# Reading a minibinder interface on CesD2

The binder covers a patch of β-strands on CesD2, a protein from Enterobacterales, along with the loops around it. The strands mix hydrophobic and charged side chains, one loop offers a leucine and a phenylalanine, and another is acidic. The 91-residue minibinder meets this surface mainly through helices 3 and 4.

Target: MVDTFNDEVLNHYLEQKGYTIQKEFLCGSAFFIGWRIETSFFSLAYRLDEQELILCSFEARNQTGLNGPVLSLTRLLEELYHHFSGIKKISAMKSKIGSDSERQKREELFNYFIRKGAVQQETEDGIWFVMNVNS

Starting binder: MKTMRELLKLVAKAIVNGEVLPITLAEVREYLSNYPHVSDEGLAIILDAIQKLEEEGKRKGGVTEEEAKDMLATTRFVFRKDFGVDYEKEN

This is the structural model for those sequences.
């Protein structure tokens, strides 16, 4: 039987790993954006568009431990695309808003994308970093 | 002249100024005249999203143009992907 890769399959895997998945709506509207997970290290909103895992928002939590929010996210992302060959791209929008701490954490995430060979793409929707995986 | 691109410009300006546009569903239909496939329910969802973003901008007392662009970015992306509103191909 050929398994179809979609957000239901992705979310089931994440739930099996212990994550709680919630629907994400724009500002309490009926406008569905994607899915949200909360961890002690970060809050992540994401959606899956065919073979592209899109990071809609990333909010780091202040941490004093050995692992930082960016490392925690990048480890999760690597686990996902290693497990799911159906993920061919990971993308995230470049945002310059937020506190100095939030901007620093997003810059760390974008540095991770660059080290993995991500490219910057300018669109009318914004500036995006796109990392090709599982090619 | 009424296009989705123009509507998004008006909304961005409203968000910057901390205002909520008094726009009706009929007016949204006019701005989306190039996209007759969008149902009345779809237009209502689009209008609701726009109004919620404008209310957020109003709550902040207005925002910068970069902040308004960031606030609209995911919404514009979803408009293209989920509603088939490909405003990048407009005039």
């Amino acid at each position: 039987m050929v398994d179809t890769f979609n957000d239901e399959v992705l979310n089931h895997y994440l739930e099996q790993k212990g994550y709680t998945i919630q629907k994400e709506f724009l500002c309490g509207s009926a406008f569905f954006i994607g899915w949200r997970i909360e961890t002690s290290f970060f809050s992540l909103a994401y959606r899956l568009d065919e073979q592209e895992l899109i990071l809609c928002s990333f909010e780091a939590r202040n941490q004093t431990g050995l692992n930082g929010p960016v490392l925690s996210l990048t480890r999760l992302l690597e686990e996902l695309y290693h497990h799911f060959s159906g993920i061919k791209k990971i993308s995230a929008m470049k945002s310059k808003i937020g506190s100095d701490s939030e901007r620093q954490k997003r810059e760390e995430l974008f540095n991770y994308f660059i080290r993995k060979g991500a490219v910057q793409q300018e669109t009318e929707d914004g500036i995006w970093f796109v990392m090709n995986v599982n090619s | 002249m009424k296009t989705m691109r123009e509507l998004l410009k008006l909304v961005a300006k409203a968000i910057v100024n901390g205002e909520v546009l008094p726009i009706t569903l009929a007016e949204v239909r006019e701005y989306l005249s190039n996209y007759p496939h969008v149902s009345d329910e779809g237009l209502a969802i689009i209008l609701d999203a726009i109004q919620k973003l404008e209310e957020e901008g109003k709550r902040k007392g207005g925002v910068t143009e970069e902040e308004a662009k960031d606030m609209l970015a995911t919404t514009r992306f979803v408009f293209r992907k989920d509603f088939g509103v490909d405003y990048e191909k407009e005039n």

All structures and binding outcomes here come from a prediction model, and none has been measured. Each design is built on and compared with the baseline, meaning the best design so far. Swaps are always in the binder.

## Helix 3 and the hydrophobic loop

The form with L to K at position 53 is predicted to perform worse against the target than the baseline. The leucine rests against target L26, whereas the lysine version cannot be placed with confidence. Putting a charge into a hydrophobic contact is the likely problem.

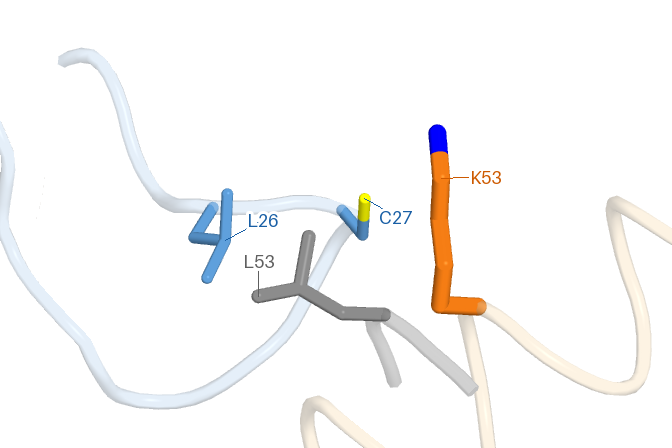
L to K at position 53, overlaid on the earlier pose, with the old side chain gray, the new one orange and target L26 and C27 blue. The close-ups each come from a single predicted structure, whose polar contacts are dashed; the description keeps to bonds found in a majority of the models.

In this model, I to W at position 45 appears to leave binding no better or worse. Tryptophan keeps the contact with target F31 and reaches A30 too, but binder A49 loses F31, so gains and losses may cancel.

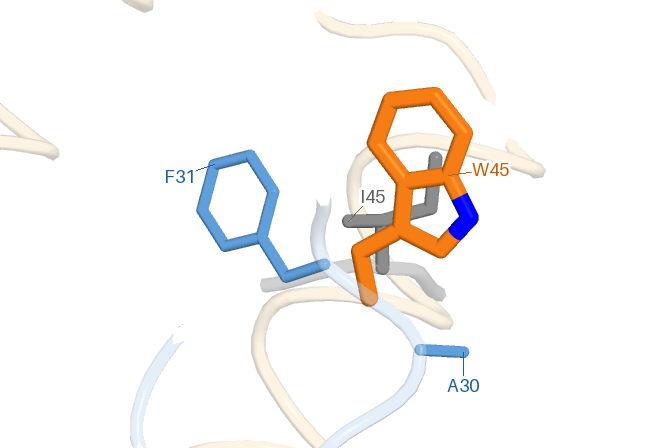
I to W at position 45, beside target A30 and F31.

## Helix 4 and the binder's tail

When E to W at position 67, A to L at position 73 and F to W at position 83 go into helix 4 together, predicted binding declines. The original residues touch target I97, M93 and F31, respectively, and the variant has no reliable binding mode. Extra bulk may crowd the interface, though no single swap can be blamed.

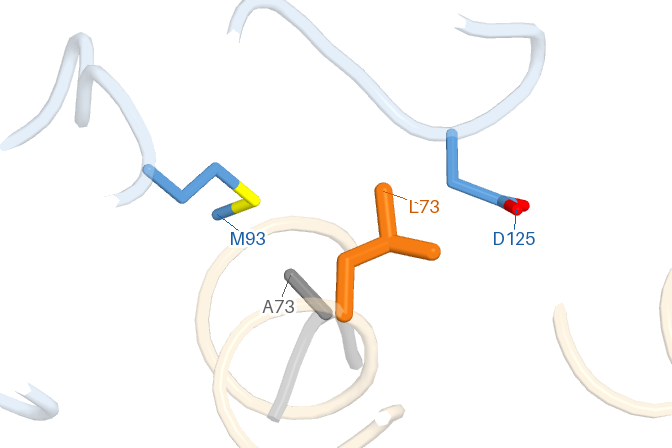
A to L at position 73, near target M93 and D125.

Let's talk about E to K at position 88, in the tail loop. It doesn't change predicted binding. The glutamate sits near the like charges of target E124 and D125, so reversing it looks attractive, but the lysine only grazes them.

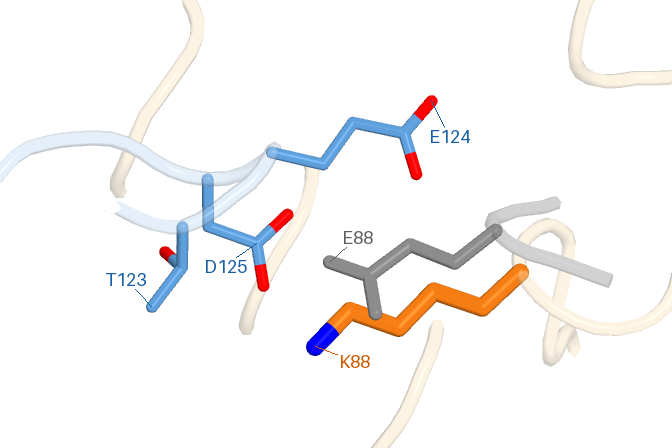
E to K at position 88, near target T123, E124 and D125.

With R to K at position 80, on helix 4, the binder is predicted to perform on a par with the baseline. Either positive side chain forms a salt bridge with target D125.

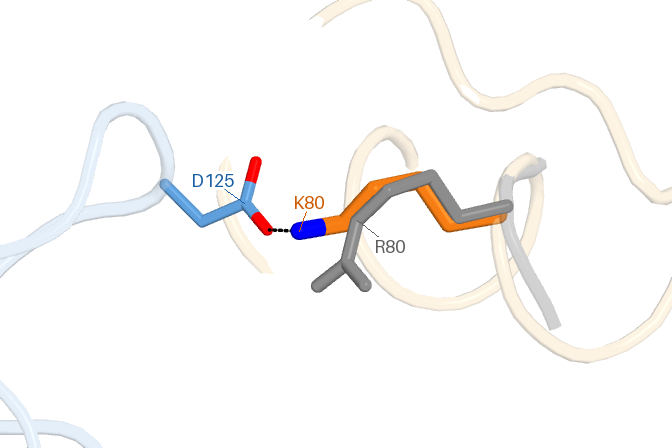
R to K at position 80, with target D125.

## The hydrophobic and acidic loops

Swapping K to L at position 52, on helix 3, appears to leave modelled binding where it was. Leucine keeps the contact with target S29 and adds C27. Meanwhile binder D48 loses its hydrogen bond to the backbone of target A30, perhaps offsetting the new packing.

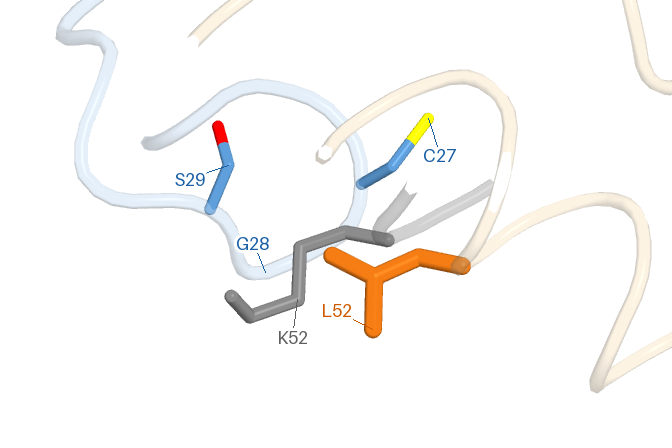
K to L at position 52, beside target C27, G28 and S29.

When A to R at position 49 is introduced, predicted binding falls sharply. This helix 3 alanine lies against target F31, and with arginine the model finds no convincing complex. A long, charged side chain probably fits poorly where a methyl group sat.

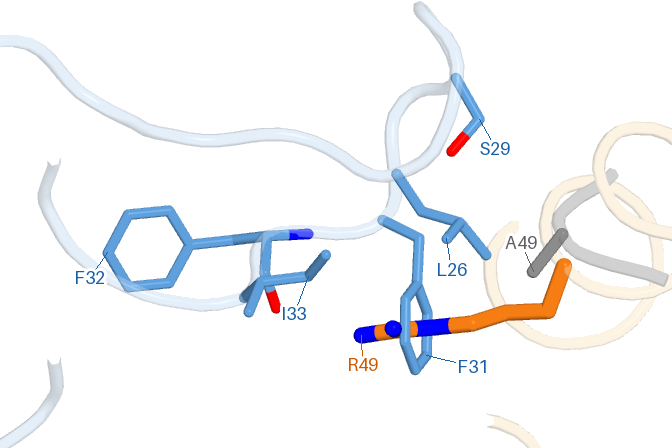
A to R at position 49, overlaid on the earlier pose near target L26, F31 and I33.

Now take E to R at position 88, which makes no real difference to computed binding. The nearby like charges of target E124 and D125 no longer face a glutamate here, but arginine only brushes E124. Together with the lysine result, this suggests a peripheral position.

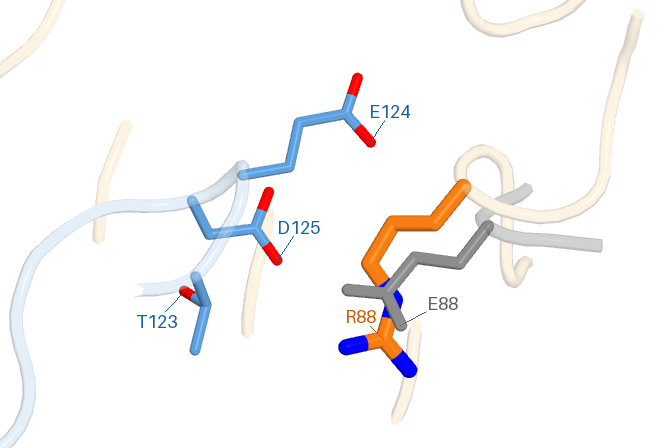
E to R at position 88, near target T123, E124 and D125.

## Around target L26 and F31

The design combining L to Q at position 53, E to D at position 67 and F to S at position 79 is predicted to perform far worse than the baseline. The original side chains meet target L26, I97 and F31, respectively, and the variant's placement is uncertain. Making two hydrophobic contacts polar is a plausible cause, but the three effects can't be separated.

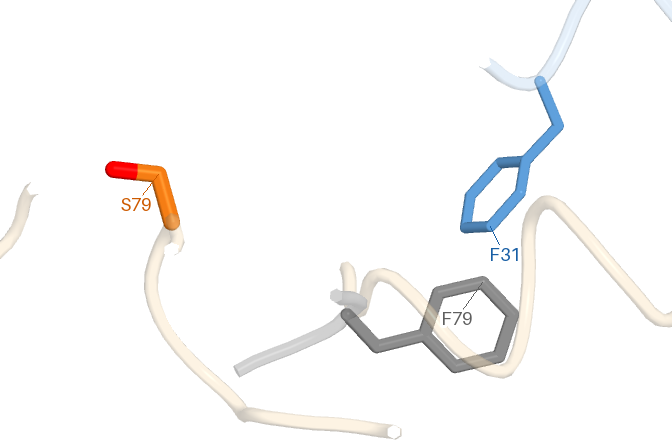
F to S at position 79, overlaid on the earlier pose beside target F31.

In this model, F to Y at position 83, on helix 4, appears to improve binding. Both rings lie against target F31, and the contacts don't reveal why the hydroxyl helps. The swap is kept, and this design replaces the starting binder as the baseline.

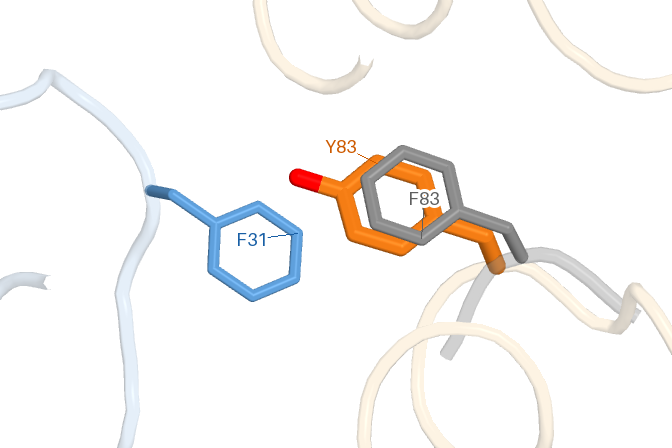
F to Y at position 83, with target F31.

When K to Y at position 52 is added to that baseline, predicted binding declines. Tyrosine touches target L26 and C27 instead of S29. Binder T75 loses target L26 and binder D48 loses its bond to the target backbone, so the ring may be displacing its neighbours.

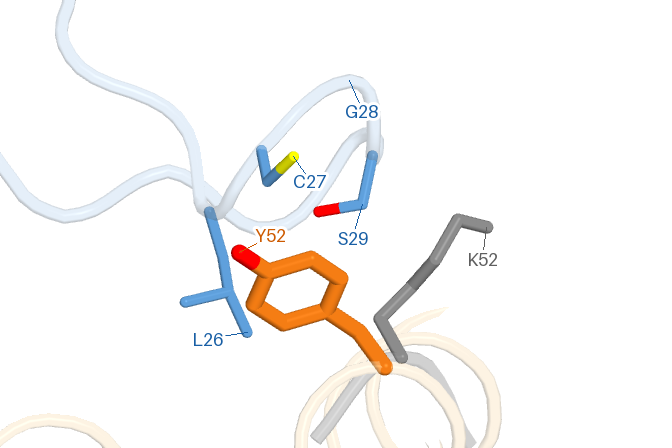
K to Y at position 52, beside target L26, C27 and S29.

Consider A to H at position 49. It hurts predicted binding. Alanine fits against target F31, while histidine leaves the binder without a trustworthy pose. As with arginine, size or polarity could be responsible.

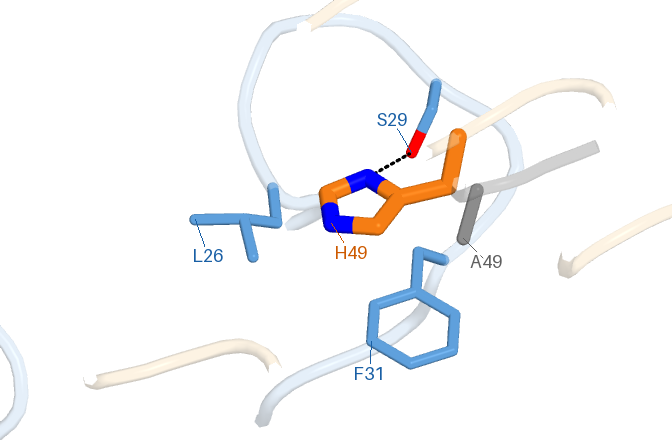
A to H at position 49, near target L26, S29 and F31.

## Helix 4 across the strands

The form with F to R at position 77 is predicted to perform far better than the baseline. Phenylalanine contacts target R47, I54 and W128. Arginine keeps the latter two and adds a salt bridge to target E52. Nearby, binder V78 gains contact with target R47, while binder K81 gives up its bridge to target D49.

Arginine probably suits this mixed surface because its hydrocarbon stem can pack while its charged tip reaches an acid. This design becomes the baseline.

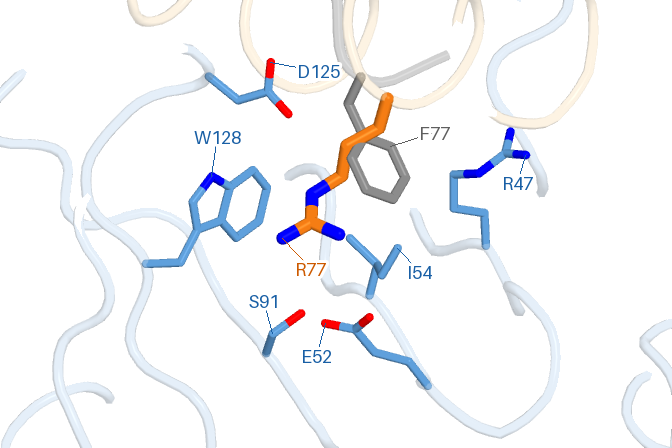
F to R at position 77, among target R47, E52, I54 and W128.

In the model, R to K at position 76 appears to weaken binding. Both residues touch target D125, but only arginine hydrogen-bonds to the backbone of target E124. That bond likely depends on the reach and shape of the guanidinium group, which would explain why the same swap is harmless at position 80, where charge does the pairing.

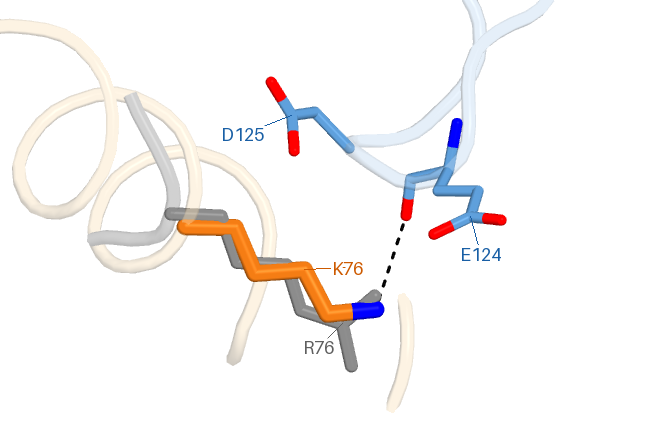
R to K at position 76, beside target E124 and D125.

When T to I at position 74, T to F at position 75 and F to L at position 79 are introduced together, predicted binding improves. Their target partners stay the same: I33 and C56 for position 74, L26 and F31 for 75, and F31 for 79. Elsewhere, binder D70 gains a hydrogen bond to the backbone of target K96, and binder R77 trades contact with target W128 for a bridge to D49.

Replacing two polar threonines plausibly matches this hydrophobic patch better, but the credit belongs to the group. All three swaps join the baseline.

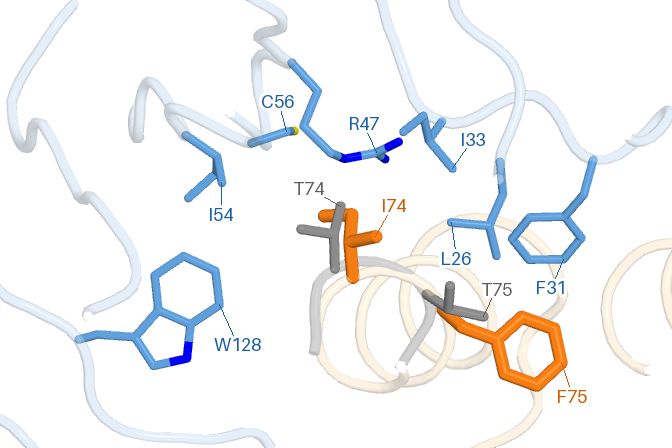
T to I at position 74 and T to F at position 75, near target L26, F31, I33 and C56.

Let's look at R to E at position 80. It leaves predicted binding about the same. The bridge to target D125 disappears and glutamate finds no lasting partner. However, binder R76 now pairs with target E124 and D125 in place of its backbone bond, which may compensate.

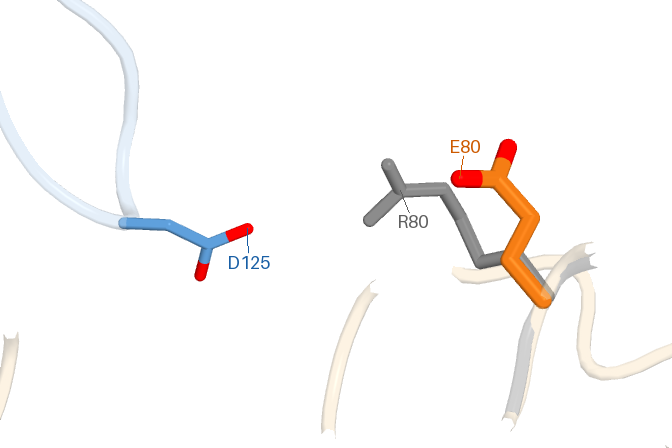
R to E at position 80, with target D125.

The reversal R to F at position 77 is predicted to perform worse than the baseline. The ring touches target I54 and W128 but cannot replace the salt bridges to D49 and E52. Binder K81 recovers its bridge to target D49, apparently without making up the loss.

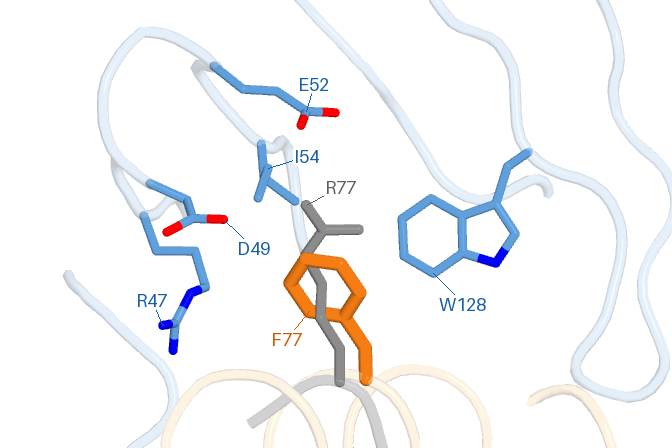
R to F at position 77, among target D49, E52, I54 and W128.

Combining D to G at position 70, R to F at position 77 and E to P at position 88 appears to worsen modelled binding. Glycine loses the aspartate's contacts with target M93, K96 and I97 and scarcely reaches S95. Position 77 again loses its bridges, and proline only skims target E124. Since the swap at 77 hurts by itself, the cost of the other two is unclear.

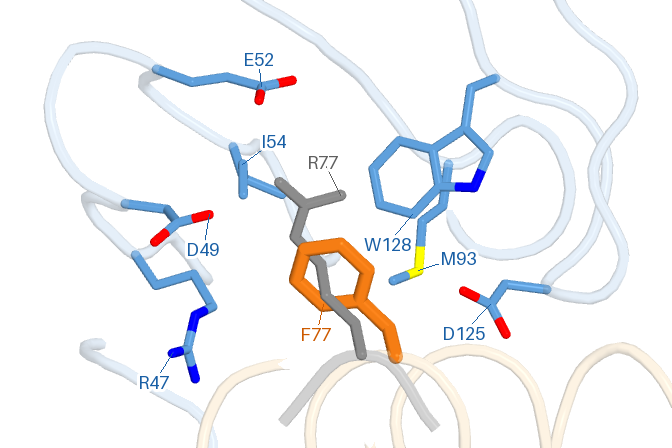
R to F at position 77 in the combined design, near target D49, E52, I54 and W128.

## Helix 3 beside target F31

When A to R at position 49 is introduced into the current baseline, predicted binding drops steeply. Arginine keeps the contact with target F31, adds L26 and hydrogen-bonds to the C27 backbone. Yet binder K52 and L53 both lose target C27, and L53 also loses L26. The arginine seems to make its contacts at its neighbours' expense.

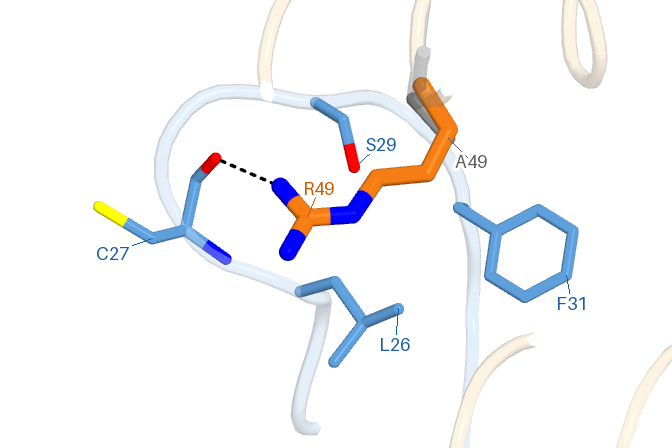
A to R at position 49, beside target L26, C27, S29 and F31.

## The whole interface

The best design carries T to I at position 74, T to F at position 75, F to R at position 77, F to L at position 79 and F to Y at position 83. It is predicted to bind far better than the start, with a confidently modelled interface.

Final binder: MKTMRELLKLVAKAIVNGEVLPITLAEVREYLSNYPHVSDEGLAIILDAIQKLEEEGKRKGGVTEEEAKDMLAIFRRVLRKDYGVDYEKEN

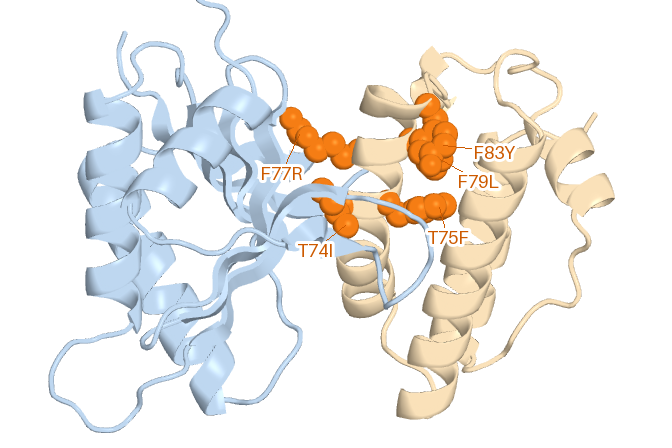
The final complex, with the target pale blue, the binder pale orange and side chains that differ from the start as orange spheres.

The predictions favor a largely hydrophobic face over target L26, F31 and I33: a small alanine at binder position 49, leucine at 53, tyrosine at 83, and I74, F75 and L79 as a set. Beside it they favor two arginines, one at 77 to reach target D49 and E52, and one at 76 to engage the acidic loop.

Binder positions 80 and 88 tolerate either charge, 45 accepts tryptophan, and 52 accepts leucine. The predictions argue against large polar residues at 49, lysine at 53 or 76, tyrosine at 52 and phenylalanine at 77.